The target is the Hypervirulence associated protein TUDOR domain-containing protein from Polyporales.

Target sequence: MTDKLEEGQDVSWRWGGGNPSGKVAEIVEEGKAEVTSNKGNTVSRNAREGDPAVKISRDGNDVVKLAHELNEVKDA

Starting nanobody binder, numbered sequentially along the chain: QVQLQESGGGLVQAGGSLRLSCAASGRTDSITEMGWFRQAPGTEREFVAAIDVGLVETYYADSVKGRFTISIDKAKNTVYLQMNSLKPEDTAVYYCAAVTEDSPGGIYDYWGQGTQVTVSS

The predicted pose of the binder on its target:
Amino acid sequence: MTDKLEEGQDVSWRWGGGNPSGKVAEIVEEGKAEVTSNKGNTVSRNAREGDPAVKISRDGNDVVKLAHELNEVKDA
Amino acid sequence: QVQLQESGGGLVQAGGSLRLSCAASGRTDSITEMGWFRQAPGTEREFVAAIDVGLVETYYADSVKGRFTISIDKAKNTVYLQMNSLKPEDTAVYYCAAVTEDSPGGIYDYWGQGTQVTVSS
Repeated sequence: MTDKLEEGQDVSWRWGGGNPSGKVAEIVEEGKAEVTSNKGNTVSRNAREGDPAVKISRDGNDVVKLAHELNEVKDA
Repeated sequence: QVQLQESGGGLVQAGGSLRLSCAASGRTDSITEMGWFRQAPGTEREFVAAIDVGLVETYYADSVKGRFTISIDKAKNTVYLQMNSLKPEDTAVYYCAAVTEDSPGGIYDYWGQGTQVTVSS
């Protein structure tokens, strides 16, 4: 998903055998985006030109993904 | 480039246990997720279990929950699948797979050759 991303947008991504979703909380266009899990593990992604690092909020752990890993969630 | 090599398959009686291993080599620092899939003859490949390398979170197919456990030894770049309470319907070729930061669409684009698991009744 490389079209314009916006904070608050609903996105989905593939995780294991499912496609969880969440809301874009922060778009990091340069440098590192980092989240900390409920267990205290820290995960980061480095933004790339044209492929920002995206923090996503949801019930449960927040996640960080690169924009190319995300899909737009739309009502049909 | 990432290479994956499975081991640990074999023949086991129903109710028994096996532990599969998947050793990763190459650019292993780029791996974000590893998983196990399986394929029985005449069926499509199905998802079994996954682990997020950074968060150390796990995800299981409903058919294996409570019986299979995925784990990782980051120092060895090796993922394991502990399979307990095996049933004949678990018979399949088991494949290790990986996702990297560069994987298109965040999909599993690296695959091992597979290891046969046969559960006899």

Every structure and binding outcome here is a prediction from modeled complexes, not a measurement.

Q: Is binding predicted to be tighter or looser after E57→D + Y59→F + G106→I?

A: Looser, so the starting design remains the reference, the best design so far. In its CDR2, E57 forms a salt bridge with target R58 and a hydrogen bond with N61, while Y59 lies against the target's W15–G17 loop. The backbone of G106 in CDR3 bonds to target R14. The variant has no reliable pose, so the shorter acid, missing hydroxyl and added bulk all remain suspects.

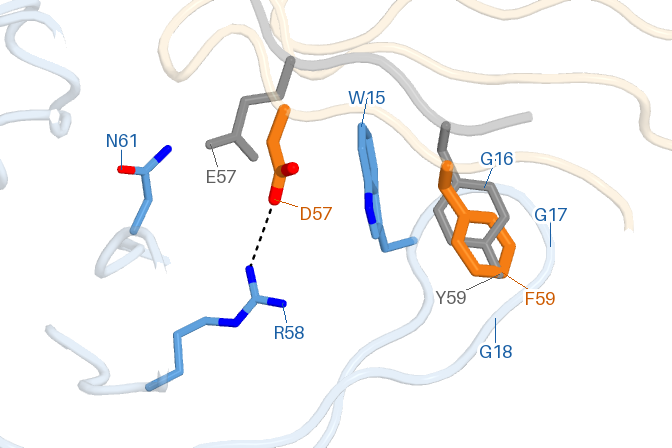
Y59→F and E57→D near target W15–G18, R58 and N61, with old side chains gray, new ones orange and target residues blue. Dashes in these pictures mark polar contacts in a single prediction; the description keeps to bonds found in a majority of the models.

Q: Is the A50→L + T100→W variant expected to bind worse than the reference?

A: Yes, far worse. A50 in CDR2 only grazes target W15 and G16, and T100 in CDR3 grazes target E69. Both substitutions add bulk, and the model cannot place the variant with confidence. A light contact may not mean there is room to spare.

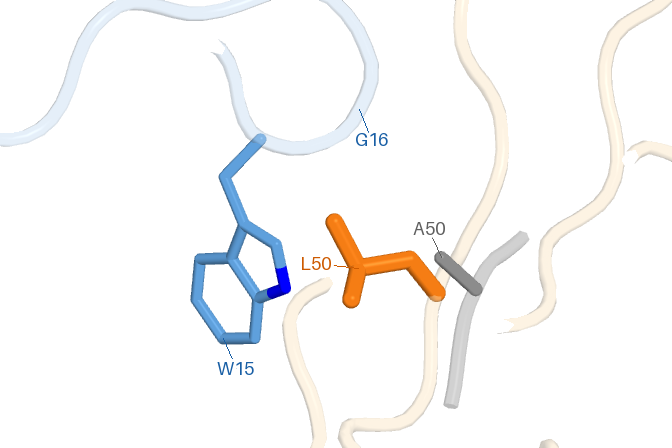
A50→L beside target W15 and G16.

Q: Relative to the reference, would L55→F + P104→R + G105→P be expected to raise or lower binding?

A: Lower it, most likely by a lot. L55 in CDR2 rests on target V43 and bonds through its backbone to N41 in the same strand. P104 and G105 in CDR3 sit lightly by the target helix carrying H68. No dependable pose emerges. Moving a proline and removing a glycine could reshape CDR3, though the larger ring at 55 may also interfere.

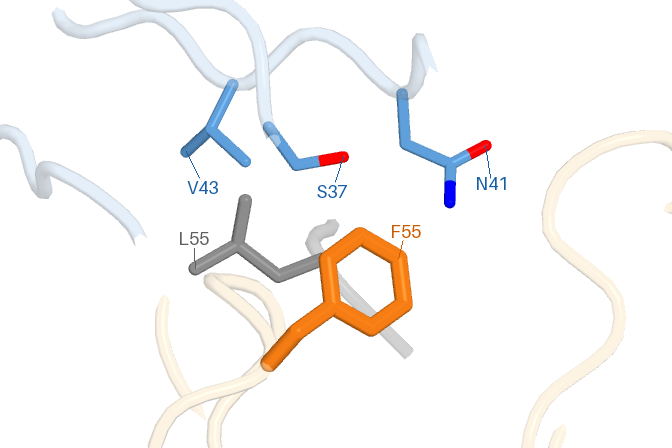
L55→F near target S37, N41 and V43.

Q: What is the predicted verdict on G54→Q + Y59→Q: tighter, looser or the same binding?

A: Tighter, and this variant becomes the reference. G54 in CDR2 hardly reaches the target, whereas Q54 packs against target V43 and hydrogen-bonds to the backbone of S44. Q59 keeps tyrosine's packing on target W15 and G16 and adds bonds to the backbone of W15 and G17. Binder A50 now settles against W15 too. Glutamine's amide can both donate and accept hydrogen bonds, which plausibly suits exposed backbone at both sites.

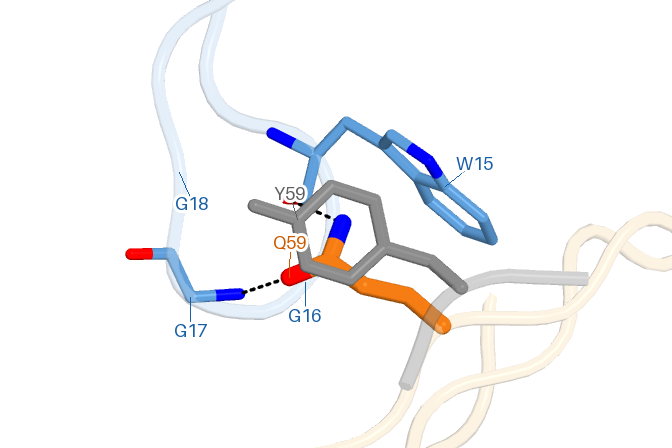
Y59→Q beside target W15–G18.

Q: Does the model predict tighter or looser binding after Q59→L + E101→Q?

A: Looser. L59 still touches target W15 but cannot make glutamine's hydrogen bonds. In the reference, E101 in CDR3 forms a salt bridge with target R45. Neutral Q101 merely packs there, and its backbone keeps a bond to target H68 but loses one to R48. Binder T32 and L55 gain contacts, which apparently do not make up for the lost polar pairings.

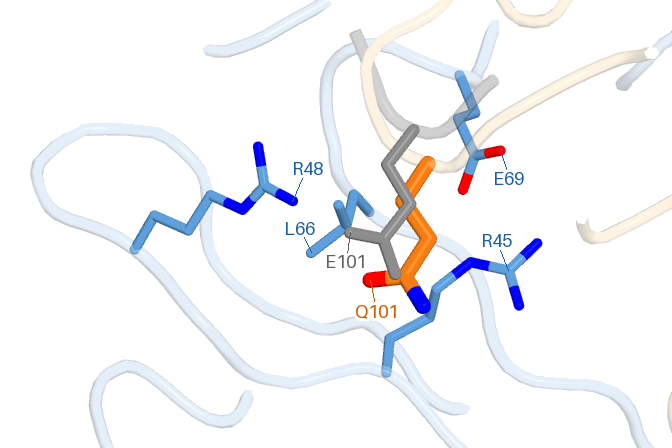
E101→Q among target R45, R48, L66 and E69.

Q: Is A50→K + I107→V predicted to bind worse than the reference?

A: Yes, much worse, with no trustworthy pose. Lysine puts a long, charged chain where alanine fits against target W15, while valine only trims a CDR3 residue that brushes target R14. Since A50→L also appeared in a large drop, crowding at 50 is a reasonable but unproven explanation.

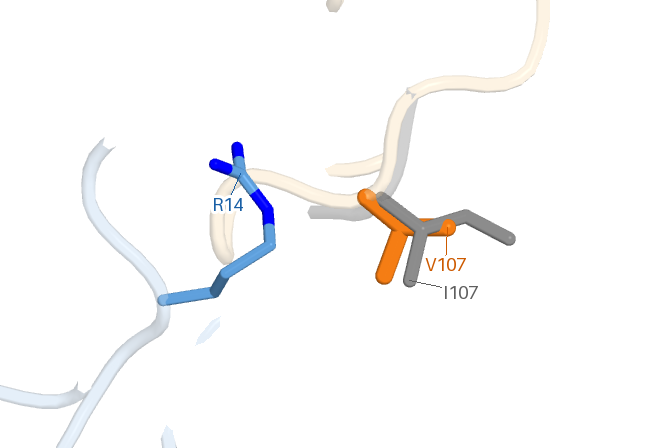
I107→V near target R14, with the variant laid onto the earlier design's pose.

Q: Would V56→L + I107→E be expected to raise or lower binding?

A: Raise it, most likely, and both substitutions join the reference. Position 56 in CDR2 has no consistent target contact with either side chain. At 107, a hydrophobic residue that scarcely meets target R14 gives way to an acid that forms a salt bridge with it. That charge pairing is the likelier source of the gain, although it is not tested alone.

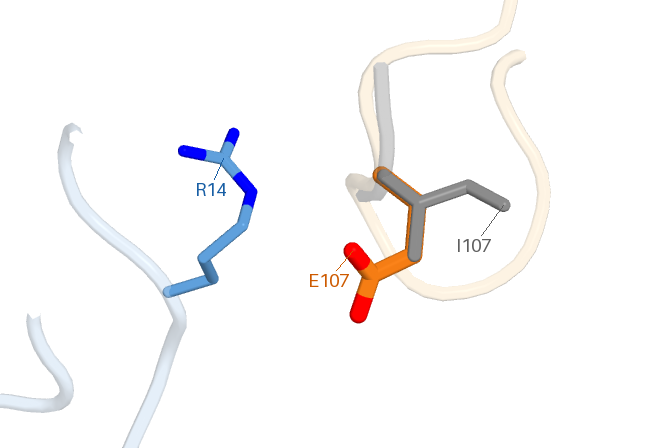
I107→E beside target R14.

Q: Give a computed verdict on T100→K + Y108→D: tighter, looser or the same?

A: Far looser. Lysine near target E69 and aspartate near target R14 look like good charge matches, yet the variant finds no convincing pose. Y108 in CDR3 packs against R14, and aspartate cannot supply a ring's flat surface. Enlarging T100 may also cost something, as the tryptophan variant suggested.

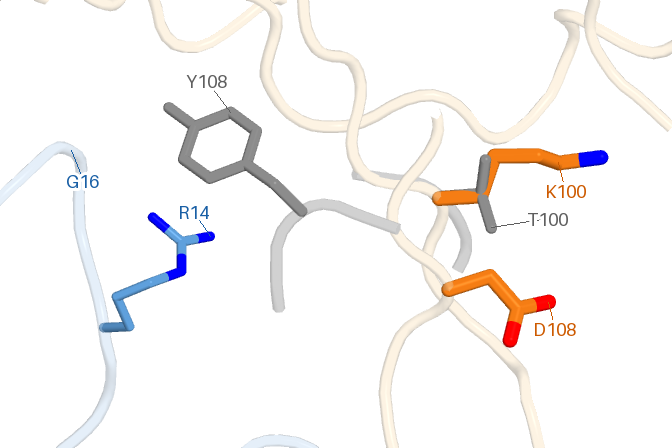
Y108→D and T100→K with target R14 and G16, the variant laid onto the earlier design's pose.

Q: Is tighter or looser binding expected after G106→E + Y108→F?

A: Looser. F108 keeps the packing on target R14 and also reaches G16. E106, however, loses glycine's backbone bond to R14, and the neighboring binder E107 loses its salt bridge. The extra acid thus leaves the arginine less engaged, perhaps because this stretch of CDR3 needs glycine's small size or flexibility.

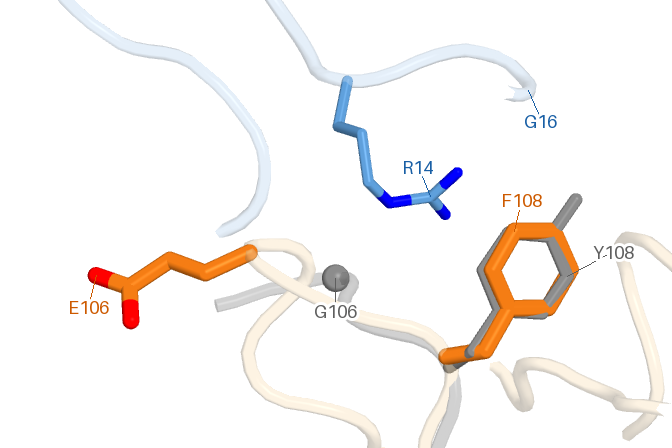
G106→E and Y108→F near target R14 and G16, with the old binder laid onto the new pose.

Q: Is the T32→Y + I51→L + Y108→F variant predicted to be worse at binding than the reference?

A: No, it's better, and all three carry forward. T32 in CDR1 only skims target R45, while Y32 packs against both R45 and the helix residue E69. Position 51 in CDR2 stays marginal to target W15, and F108 lies on target R14 as tyrosine did. The added reach at 32 is the most visible gain. That F108 is tolerated here also points to G106→E as the trouble in the previous variant.

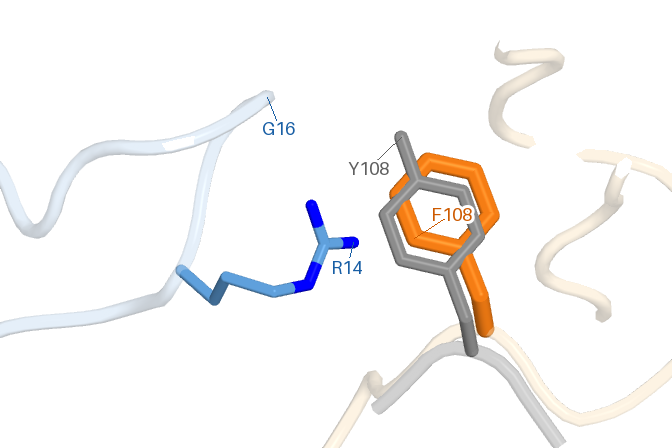
Y108→F beside target R14 and G16.

Q: Relative to the reference, is Y32→V + Q54→M predicted to raise or lower binding?

A: Lower it, most likely. Short V32 gives up target E69 and hardly meets R45. M54 retains the packing on target V43 but has no amide to bond with the backbone of S44, and binder L55 loses its bond to target N41. Hydrophobic character alone seems insufficient along this strand.

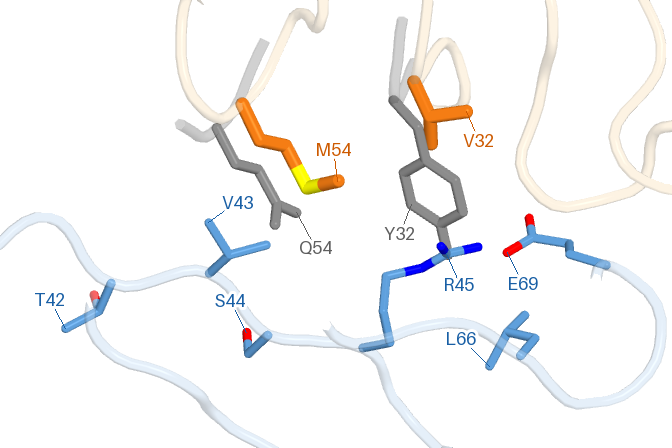
Q54→M and Y32→V near target T42–R45, L66 and E69.

Q: What does the model predict for Y32→R + T58→I: tighter, looser or the same binding?

A: About the same, so the reference stays. R32 is long enough to pack on target R45, but brings like charges together and loses target E69. Position 58 in CDR2 remains at the fringe of target W15. Elsewhere, binder Q54 and E101 pick up contacts with target R45, and E101 trades a bond to R48 for one to N46. These gains may offset the repulsion.

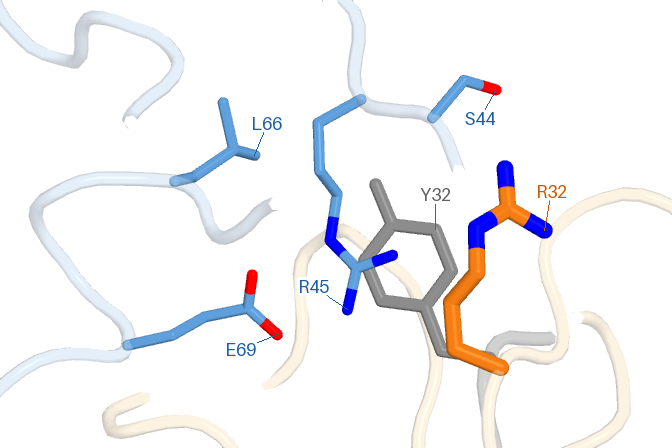
Y32→R among target S44, R45, L66 and E69.

Q: Is modeled binding tighter or looser after E33→Y + G106→A?

A: Much looser, and the pose becomes uncertain. E33 in CDR1 does three jobs on the target loop: a salt bridge with R14, packing on W15 and a hydrogen bond to the backbone of G16. Tyrosine removes the charge, while alanine may disturb the bond from G106 to R14. Either could loosen the hold on this loop.

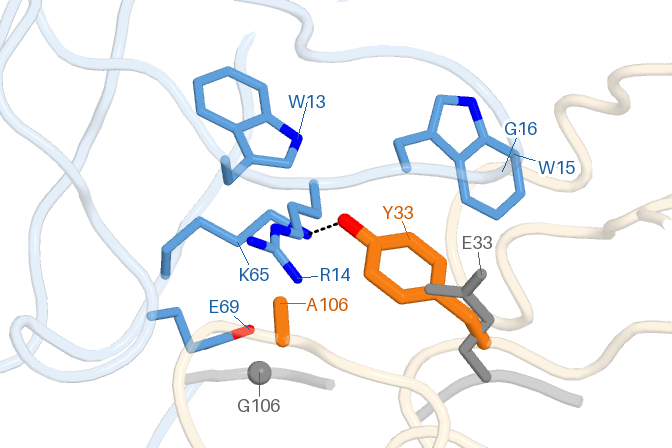
E33→Y and G106→A near target W13–G16, K65 and E69.

Q: Is E33→L + T58→E expected to bind worse than the reference?

A: Yes, far worse, again without a credible pose. Leucine can make neither the salt bridge to target R14 nor the bond to G16. Position 58 has little target contact, though a new charge there is not necessarily harmless. With G106 intact this time, the two large drops together suggest that E33 is an anchor.

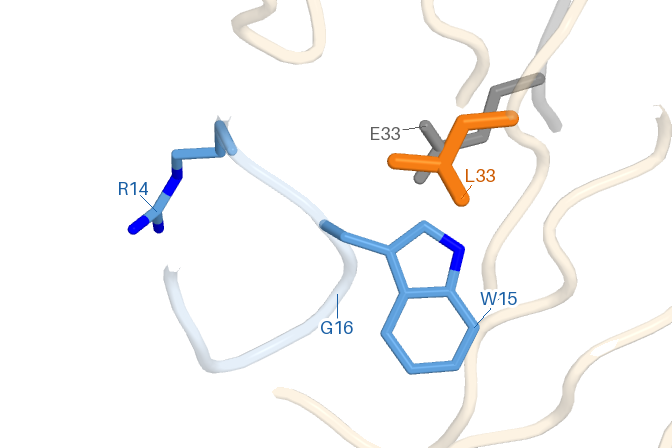
E33→L beside target R14, W15 and G16.

Q: Would Y32→T + Q59→Y be expected to raise or lower binding?

A: Lower it, most likely by a wide margin. Both restore starting residues. T32 loses tyrosine's packing on target R45 and E69. Y59 spreads across target W15–G18 and bonds to the backbone of G18, but forfeits glutamine's bonds to W15 and G17. Binder E101 swaps its backbone bond to target R48 for a salt bridge, while binder A50 and L55 lose their contacts with W15 and N41. Covering more of the loop may count for less than fitting it closely.

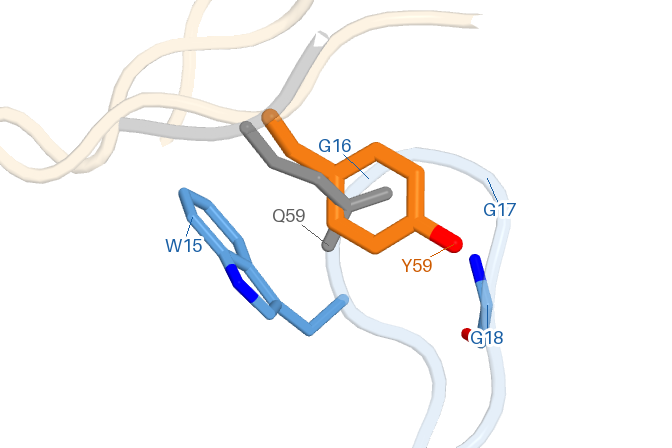
Q59→Y beside target W15–G18.

Q: Give a predicted verdict on Q54→G + Q59→Y + F108→Y: tighter, looser or the same?

A: Far looser. G54 surrenders the packing on target V43 and the bond to S44. Y59 again bonds to target G18 in place of W15 and G17, and position 108 packs on target R14 either way. Y32 is present this time, so the result supports the value of the two glutamines without separating their shares.

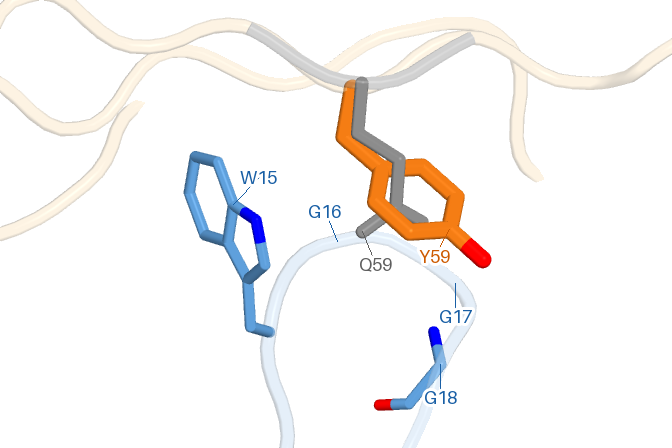
Q59→Y against the target loop W15–G18.

The best design overall carries T32→Y + I51→L + G54→Q + V56→L + Y59→Q + I107→E + Y108→F. It is predicted to bind far better than the start, with a confidently modeled interface.

Final sequence: QVQLQESGGGLVQAGGSLRLSCAASGRTDSIYEMGWFRQAPGTEREFVAALDVQLLETQYADSVKGRFTISIDKAKNTVYLQMNSLKPEDTAVYYCAAVTEDSPGGEFDYWGQGTQVTVSS

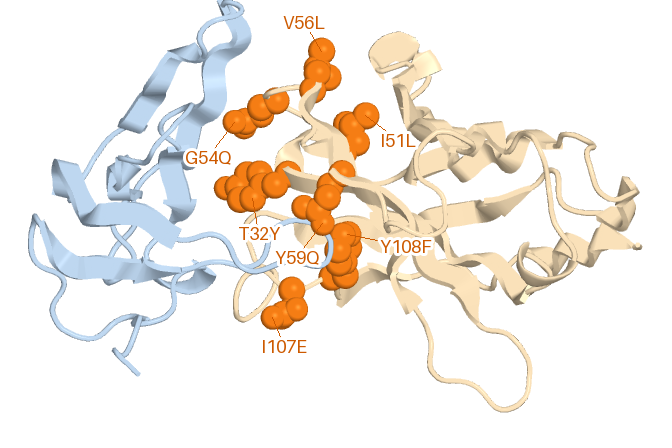
The whole final complex, with the target pale blue, the binder pale orange and side chains that differ from the start as orange spheres.

The predictions favor a binder that surrounds target R14 with acids at 33 and 107, an aromatic ring at 108 and the backbone of G106. On the adjoining W15–G17 loop, they favor glutamine at 59 for backbone hydrogen bonds and a small alanine at 50, with F47 and D52 providing further packing.

Along the target's N41–R45 strand, the favored residues are glutamine at 54, which both packs and bonds, leucine at 55, and a side chain at 32 long enough to reach R45, with tyrosine also reaching E69. In CDR3, D102 pairs with target R48, and the backbones of E101 and S103 bond to target H68.

The predictions argue against replacing E33 or G106, enlarging 50 or 100, rearranging P104 and G105, removing the ring at 108, or exchanging the glutamines for hydrophobic or aromatic residues. Because the substitutions came in groups, these cautions are inferences. Throughout, the favored side chains pair with an arginine or exposed backbone while preserving their neighbors' contacts.